Interviewer: A proline stands in a loop of the target, its ring flanked by a leucine and a glutamate. It belongs to a HepT-like domain-containing protein from Bacillota, shown here as what may be a single domain.

The target sequence is: MTGEQFLVLEGRIRQELENMARLKAELAAKGLITKNQNAKIAFPAGDSFFLRATGSILHDFYVAAENIFKTIAREIDHSLPADPEWHRQLLVQMTLDLPELRPYVIQKETAALLDEYRGFRHVFRNVYGFNLAAERLERLVQKLPETLISLRQDLQVFLERMREVIAVK

The starting minibinder, of 83 residues, is: MSKEDKKFEKLFKKLEKQLEQAFKKYGIKDKKYKKEFRKVLKQFKEVAKFIKSGNLKEIKKLFELIIKIIFKYALRVKKKQKQ

Co-folded model of the target and the binder:
Amino acid sequence: MTGEQFLVLEGRIRQELENMARLKAELAAKGLITKNQNAKIAFPAGDSFFLRATGSILHDFYVAAENIFKTIAREIDHSLPADPEWHRQLLVQMTLDLPELRPYVIQKETAALLDEYRGFRHVFRNVYGFNLAAERLERLVQKLPETLISLRQDLQVFLERMREVIAVK
Amino acid sequence: MSKEDKKFEKLFKKLEKQLEQAFKKYGIKDKKYKKEFRKVLKQFKEVAKFIKSGNLKEIKKLFELIIKIIFKYALRVKKKQKQ
Repeated sequence: MTGEQFLVLEGRIRQELENMARLKAELAAKGLITKNQNAKIAFPAGDSFFLRATGSILHDFYVAAENIFKTIAREIDHSLPADPEWHRQLLVQMTLDLPELRPYVIQKETAALLDEYRGFRHVFRNVYGFNLAAERLERLVQKLPETLISLRQDLQVFLERMREVIAVK
Repeated sequence: MSKEDKKFEKLFKKLEKQLEQAFKKYGIKDKKYKKEFRKVLKQFKEVAKFIKSGNLKEIKKLFELIIKIIFKYALRVKKKQKQ
């Protein structure tokens, strides 16, 4: 990977992180994210329009993270999972050191946080499980700030390590 | 240990054997490279356990893909060093 190719990769990663930050801001603007741990958010579990909008935002949040990982898998690993369960496989691939190629992209703790968003895709499609989806939506919204911080920190470490590898060459 | 845990452990013992067989198949003799690949398998096992992947077939397919990636690059590095 050339220095120019790395700058393009870094720019794409930063753009997706910015997209994720905007999605968080949308939820915060609706009063769904608070810094006060003791404050209960009145989550409108009976409002299907609101739940669909929230679910769409959470889906887009994971898609942005996944786009980062697909870019790394394509441009660095030269291997993208093609199995029907490729979403989880890609997430696991990002947690591994690949000897002679790259360090791990995210820690297993960050992967576990993201895996809850990945798994939500199946629940979001289930119209008959609407009340159960509301509880999962609320949990995912509450965890979103921690998830974004964890992902951003891991990616910053990864990019710093990659700069060192490229600079030595 | 649950029935699921026993199946998980059995799978990873099988994957360990496949890794050692791959070392022989691809002529990987360097102890440092072998140690690095064994670390990757250990990493993979811990992540798979931590995320609680329920599909053992999916885990096996991903391991096989990762092994092909690692060995492909290891063989290229080895060839360059002999030149």

How does the binder meet that proline, and what is the evidence?

Designer: All structures and binding outcomes here come from computation, not measurement. The proline is the target's P99, and the binder's second helix rests against it through E36, F37 and V40. That helix continues past the target's V92 and T95 toward A111 and A112, while the binder's third helix lies along the target's R88, Q89 and L96.

Interviewer: Take the starting design as the parent sequence, to be replaced whenever a mutant does better. Would E58T, in the binder's third helix, bind less well?

Designer: No, it is predicted to bind about as well. E58 lies against the target's R88 and E85, uncomfortably close to the like charge of the latter. Threonine gives up both neighbours and touches the target's Q89. Relief from repulsion may offset the lost contact. The parent sequence stays.

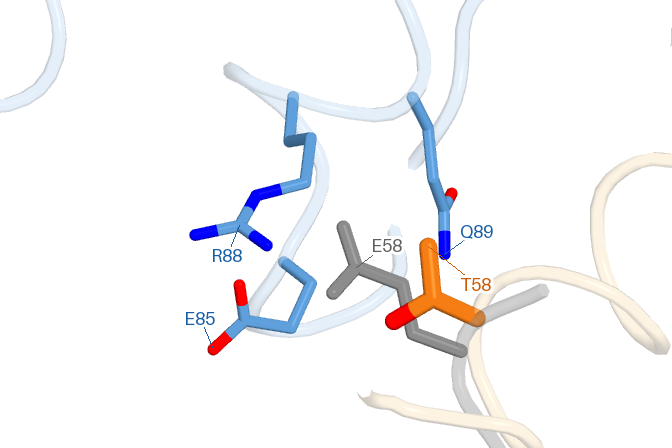
E58T beside the target's E85, R88 and Q89, with the old side chain gray, the new one orange and target residues blue. Throughout, dashed lines are the polar contacts of just the one model drawn; the description keeps to bonds found in a majority of the models.

Interviewer: Does Y73L, further along that helix, strengthen binding?

Designer: No, predicted binding stays about the same. The tyrosine has no consistent partner in this model, whereas leucine reaches the target's E100 and L101. Touching that loop from here apparently adds little, and the substitution is not kept.

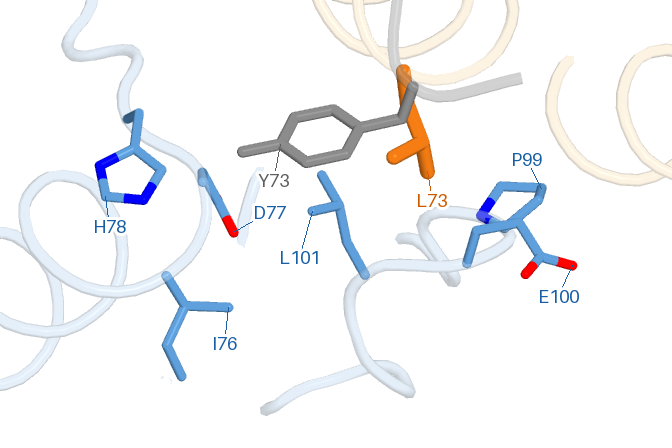
Y73L with the target's I76, D77, H78, P99, E100 and L101.

Interviewer: Is S53V, in a binder loop, a gain or a loss?

Designer: Seemingly a gain, by the prediction. Serine only grazes the target's R88, while valine settles against it. Arginine has a hydrocarbon stretch beneath its charged tip, which plausibly suits a small nonpolar neighbour. Elsewhere, the binder's Q43 gains a hydrogen bond to the backbone of the target's T95 and loses some contact with D97. S53V joins the parent sequence.

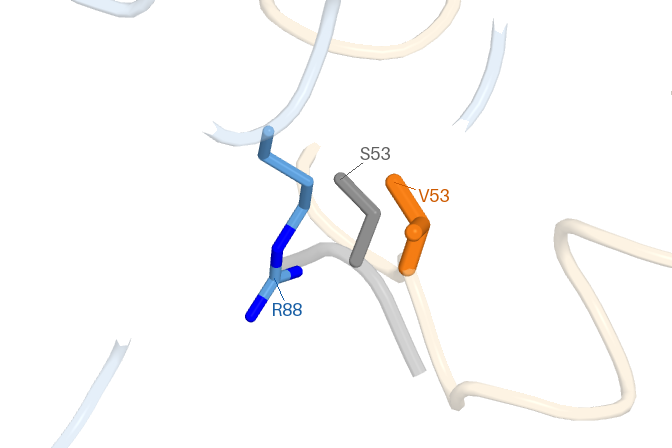
S53V next to the target's R88.

Interviewer: Does V47T, in the second helix, improve binding, or is it a liability?

Designer: Neither; it is modelled as neutral. Valine sits against the target's V92 and T95. Threonine, similar in shape, keeps both, reaches K108 and forms a hydrogen bond to T95. Meanwhile, the binder's Q43 loses its bond to the T95 backbone, so the mutant may simply trade one polar interaction for another. V47 stays.

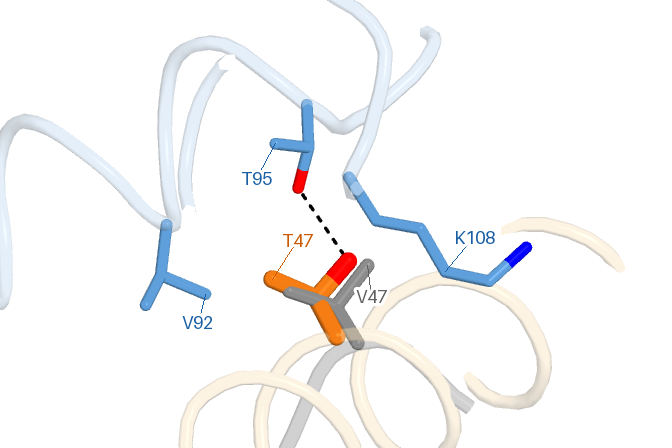
V47T among the target's V92, T95 and K108.

Interviewer: Does I69N, in the third helix, weaken binding?

Designer: Yes, the prediction is that it does. Isoleucine spans the target's S79, Q93 and L98. Asparagine retains only S79, with which it forms a hydrogen bond. The binder's I70 picks up L98, but that and the new bond apparently cannot replace the isoleucine's nonpolar surface. I69 stays.

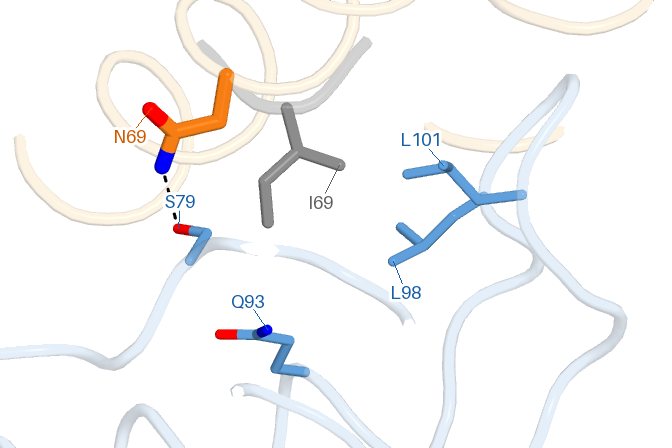
I69N with the target's S79, Q93, L98 and L101.

Interviewer: Would E58R bind less well than the parent sequence?

Designer: Yes, far less well in the prediction. In the current parent sequence, E58 makes a salt bridge with the target's R88. Arginine bridges to the target's E85 instead, but brings its positive charge close to R88. Since neutral threonine is tolerated in the starting design, I suspect the repulsion or the extra bulk matters more than losing the glutamate. The substitution is dropped.

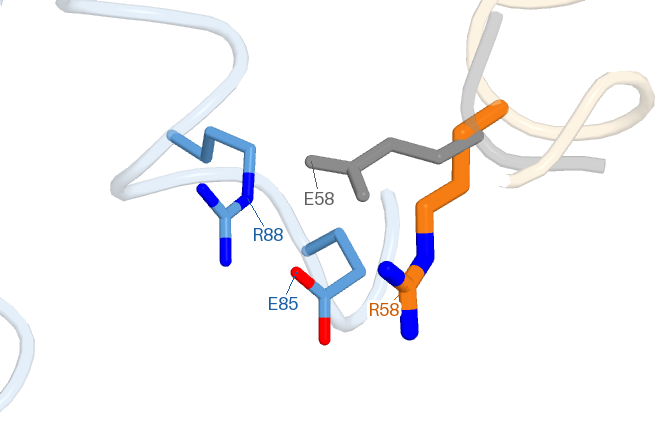
E58R beside the target's E85 and R88.

Interviewer: Does Y73V strengthen binding?

Designer: No, computed binding is about level. The tyrosine now touches the target's L101, and valine touches E100 instead. The binder's R76 gains a hydrogen bond to the backbone of E100, and its K80 a salt bridge with the side chain. The contacts do not explain why this brings no benefit, but position 73 again looks permissive. Tyrosine stays.

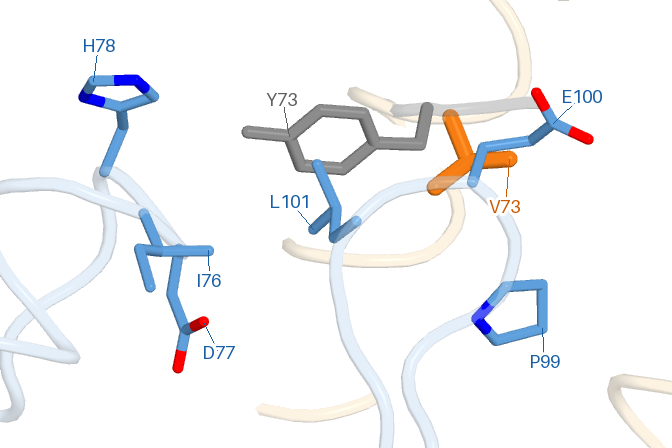
Y73V with the target's I76, D77, H78, P99, E100 and L101.

Interviewer: Is I51V, near the end of the second helix, a gain or a loss?

Designer: A predicted loss. Isoleucine contacts the target's A112 in this parent sequence, and valine contacts both A111 and A112, so the partners alone do not account for it. Alanines offer very little side chain, and the longer isoleucine may fill the space above them more snugly. I51 stays.

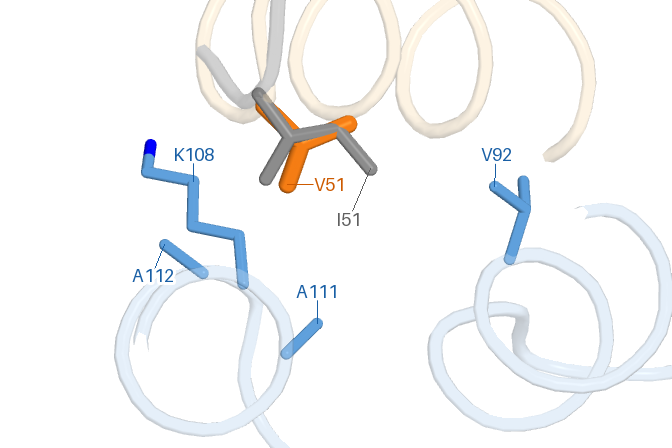
I51V with the target's V92, K108, A111 and A112.

Interviewer: Does V40W, earlier in that helix, improve binding, or is it a liability?

Designer: The model makes it a liability. Both valine and tryptophan lie against the target's L96 and P99, but the surrounding contacts shift. The binder's F44 and V47 leave the target's V92 for L96, and the binder's I69 loses L98. The large ring probably nudges the helices out of their seating, so V40 stays.

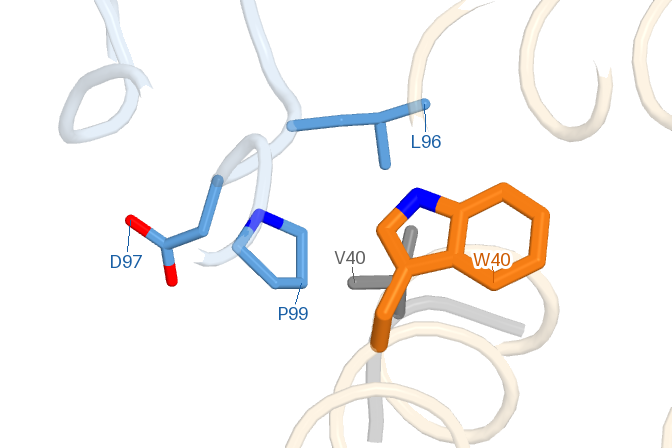
V40W against the target's L96, D97 and P99.

Interviewer: Does E36Q, one turn earlier still, weaken binding?

Designer: No, predicted binding looks unaffected. Glutamine keeps the contact with the target's P99 and removes a negative charge near the target's E100. That repulsion seems to cost little, perhaps because water screens it. The parent sequence is unchanged.

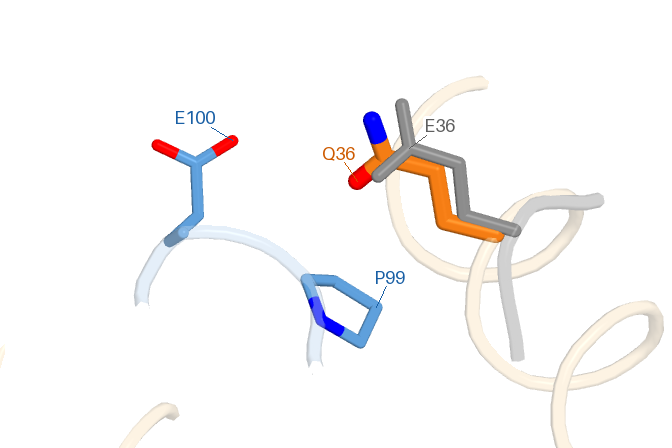
E36Q beside the target's P99 and E100.

Interviewer: Would F44K, in the middle of the second helix, bind less well?

Designer: Yes, it is expected to bind far less well. Phenylalanine rests against the target's V92. With lysine, the prediction finds no reliable arrangement of the complex, so there are no new contacts to interpret. A likely cause is the cost of putting a charge into nonpolar surroundings. The mutant is set aside.

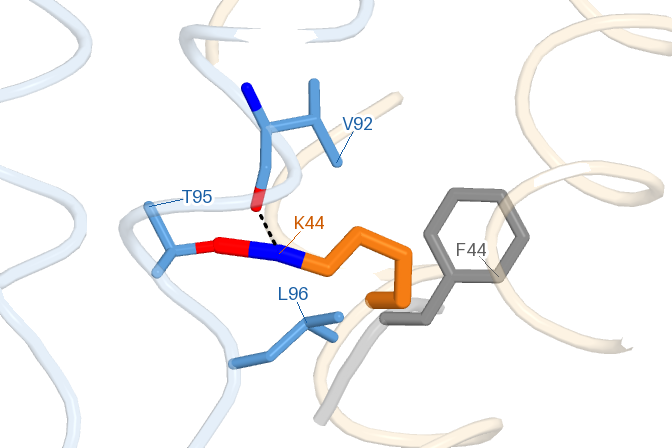
F44K with the target's V92, T95 and L96.

Interviewer: Does F44L strengthen binding?

Designer: Yes, it strengthens predicted binding, although leucine only brushes the target's V92 and L96, where phenylalanine has firm contact with V92. Elsewhere, the binder's L65 gains the target's L98 and the binder's E58 gains contact with E85, while its L62 loses Q89. A smaller side chain that remains nonpolar may let the helices settle better. F44L joins S53V in the parent sequence.

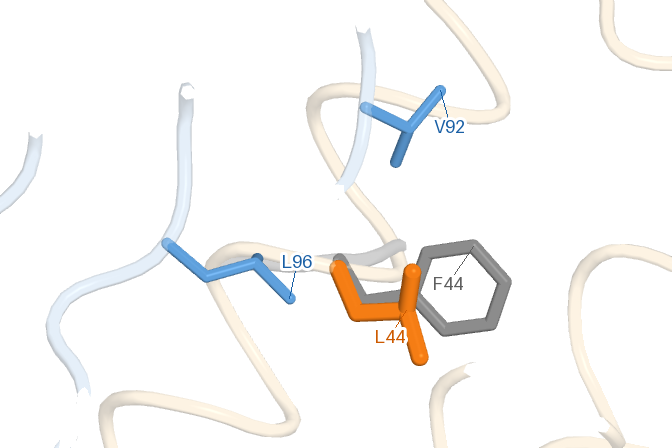
F44L near the target's V92 and L96.

Interviewer: Is L65A, in the third helix, a gain or a loss?

Designer: It comes out as a predicted loss. Leucine reaches the target's Q93 and L98, while alanine holds no lasting contact. The binder's V47, L62 and I69 also lose their respective contacts with V92, Q93 and L101, suggesting that this leucine supports a wider patch. A new salt bridge from the binder's K39 to the target's D97 does not make up the difference. L65 stays.

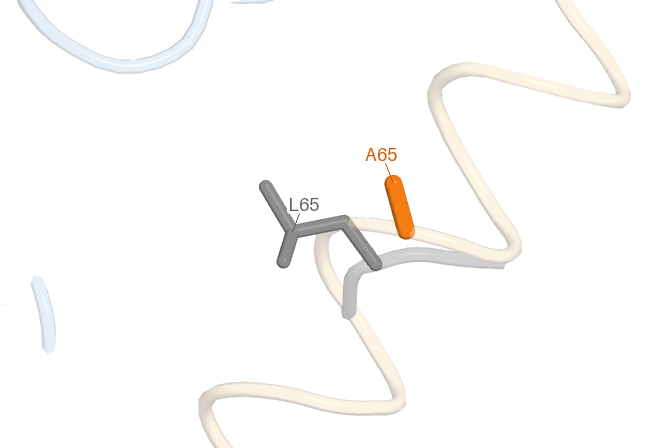
L65A, with the old binder laid onto the new pose and no target residue close enough to be drawn.

Interviewer: Does I51T improve binding, or is it a liability?

Designer: It is a large liability in the prediction. Isoleucine here lies against the target's A111 and D115, while threonine just skims V92 and D115. Threonine is short like valine and polar as well, so the two mutants together suggest that both reach and nonpolar character matter. Isoleucine is retained.

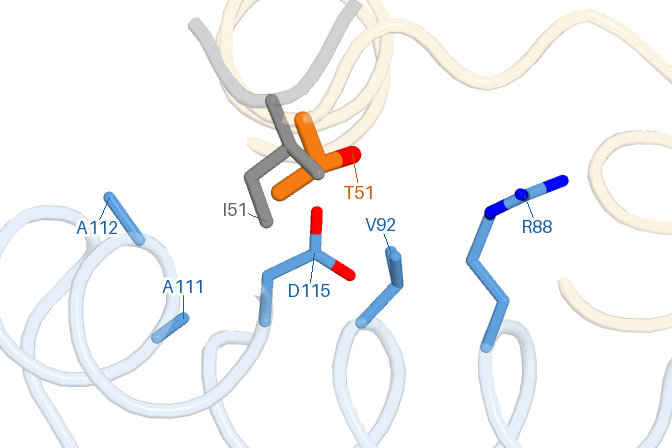
I51T with the target's R88, V92, A111, A112 and D115.

Interviewer: Does F50Y, right next to it, weaken binding?

Designer: No, modelled binding is much the same. Either ring lies across the target's K108, E109 and A112, and the added hydroxyl finds no hydrogen bond with the target. The binder's L65 loses its contact with L98, with no clear overall effect. F50 stays.

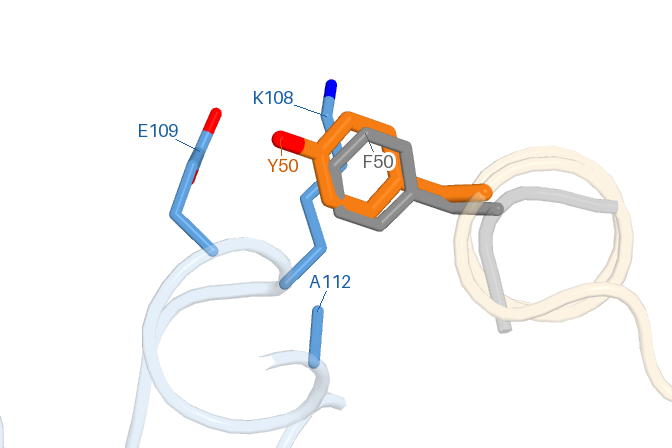
F50Y against the target's K108, E109 and A112.

Interviewer: Which design comes out best overall?

Designer: The one carrying F44L+S53V. It is predicted to bind far better than the starting design, and its interface is modelled with confidence.

Its sequence is: MSKEDKKFEKLFKKLEKQLEQAFKKYGIKDKKYKKEFRKVLKQLKEVAKFIKVGNLKEIKKLFELIIKIIFKYALRVKKKQKQ

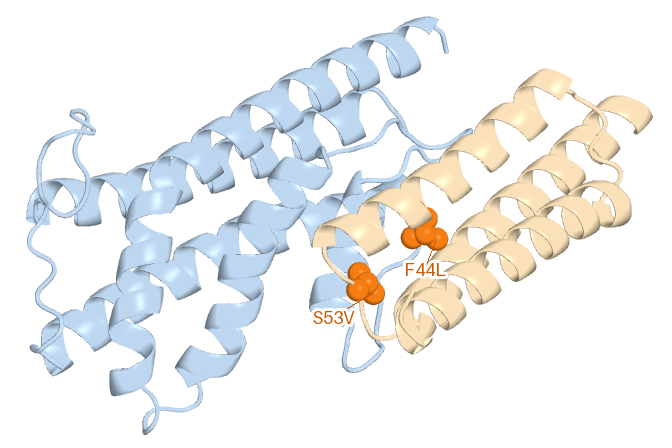
The whole final complex, with the target pale blue, the binder pale orange and the side chains that differ from the start as orange spheres.

Interviewer: What does this target want from a binder?

Designer: The predictions favor nonpolar side chains fitted to the target's stretch from V92 to L101 and its patch around A111. On the binder, that means a compact valine at 40 against P99, isoleucine at 51 by A111, and L65 and I69 against L98. They also favor leucine at 44 and valine at 53, though neither is a steady contact in the final model, so their benefit may be partly indirect.

Around these, the binder's V47 covers the target's V92 and T95, and its F50 lies across K108, E109 and A112, with threonine and tyrosine tolerated in those respective places. The binder's Q43 forms hydrogen bonds to D97, its E58 pairs with R88, and its R76 pairs with E100. Binder positions 36 and 73 accept the substitutions tried.

The predictions argue against lysine at 44, arginine at 58, tryptophan at 40, and shorter or more polar side chains at 51, 65 and 69. For this target, they favor preserving the nonpolar fit over adding a hydrogen bond or salt bridge at its expense.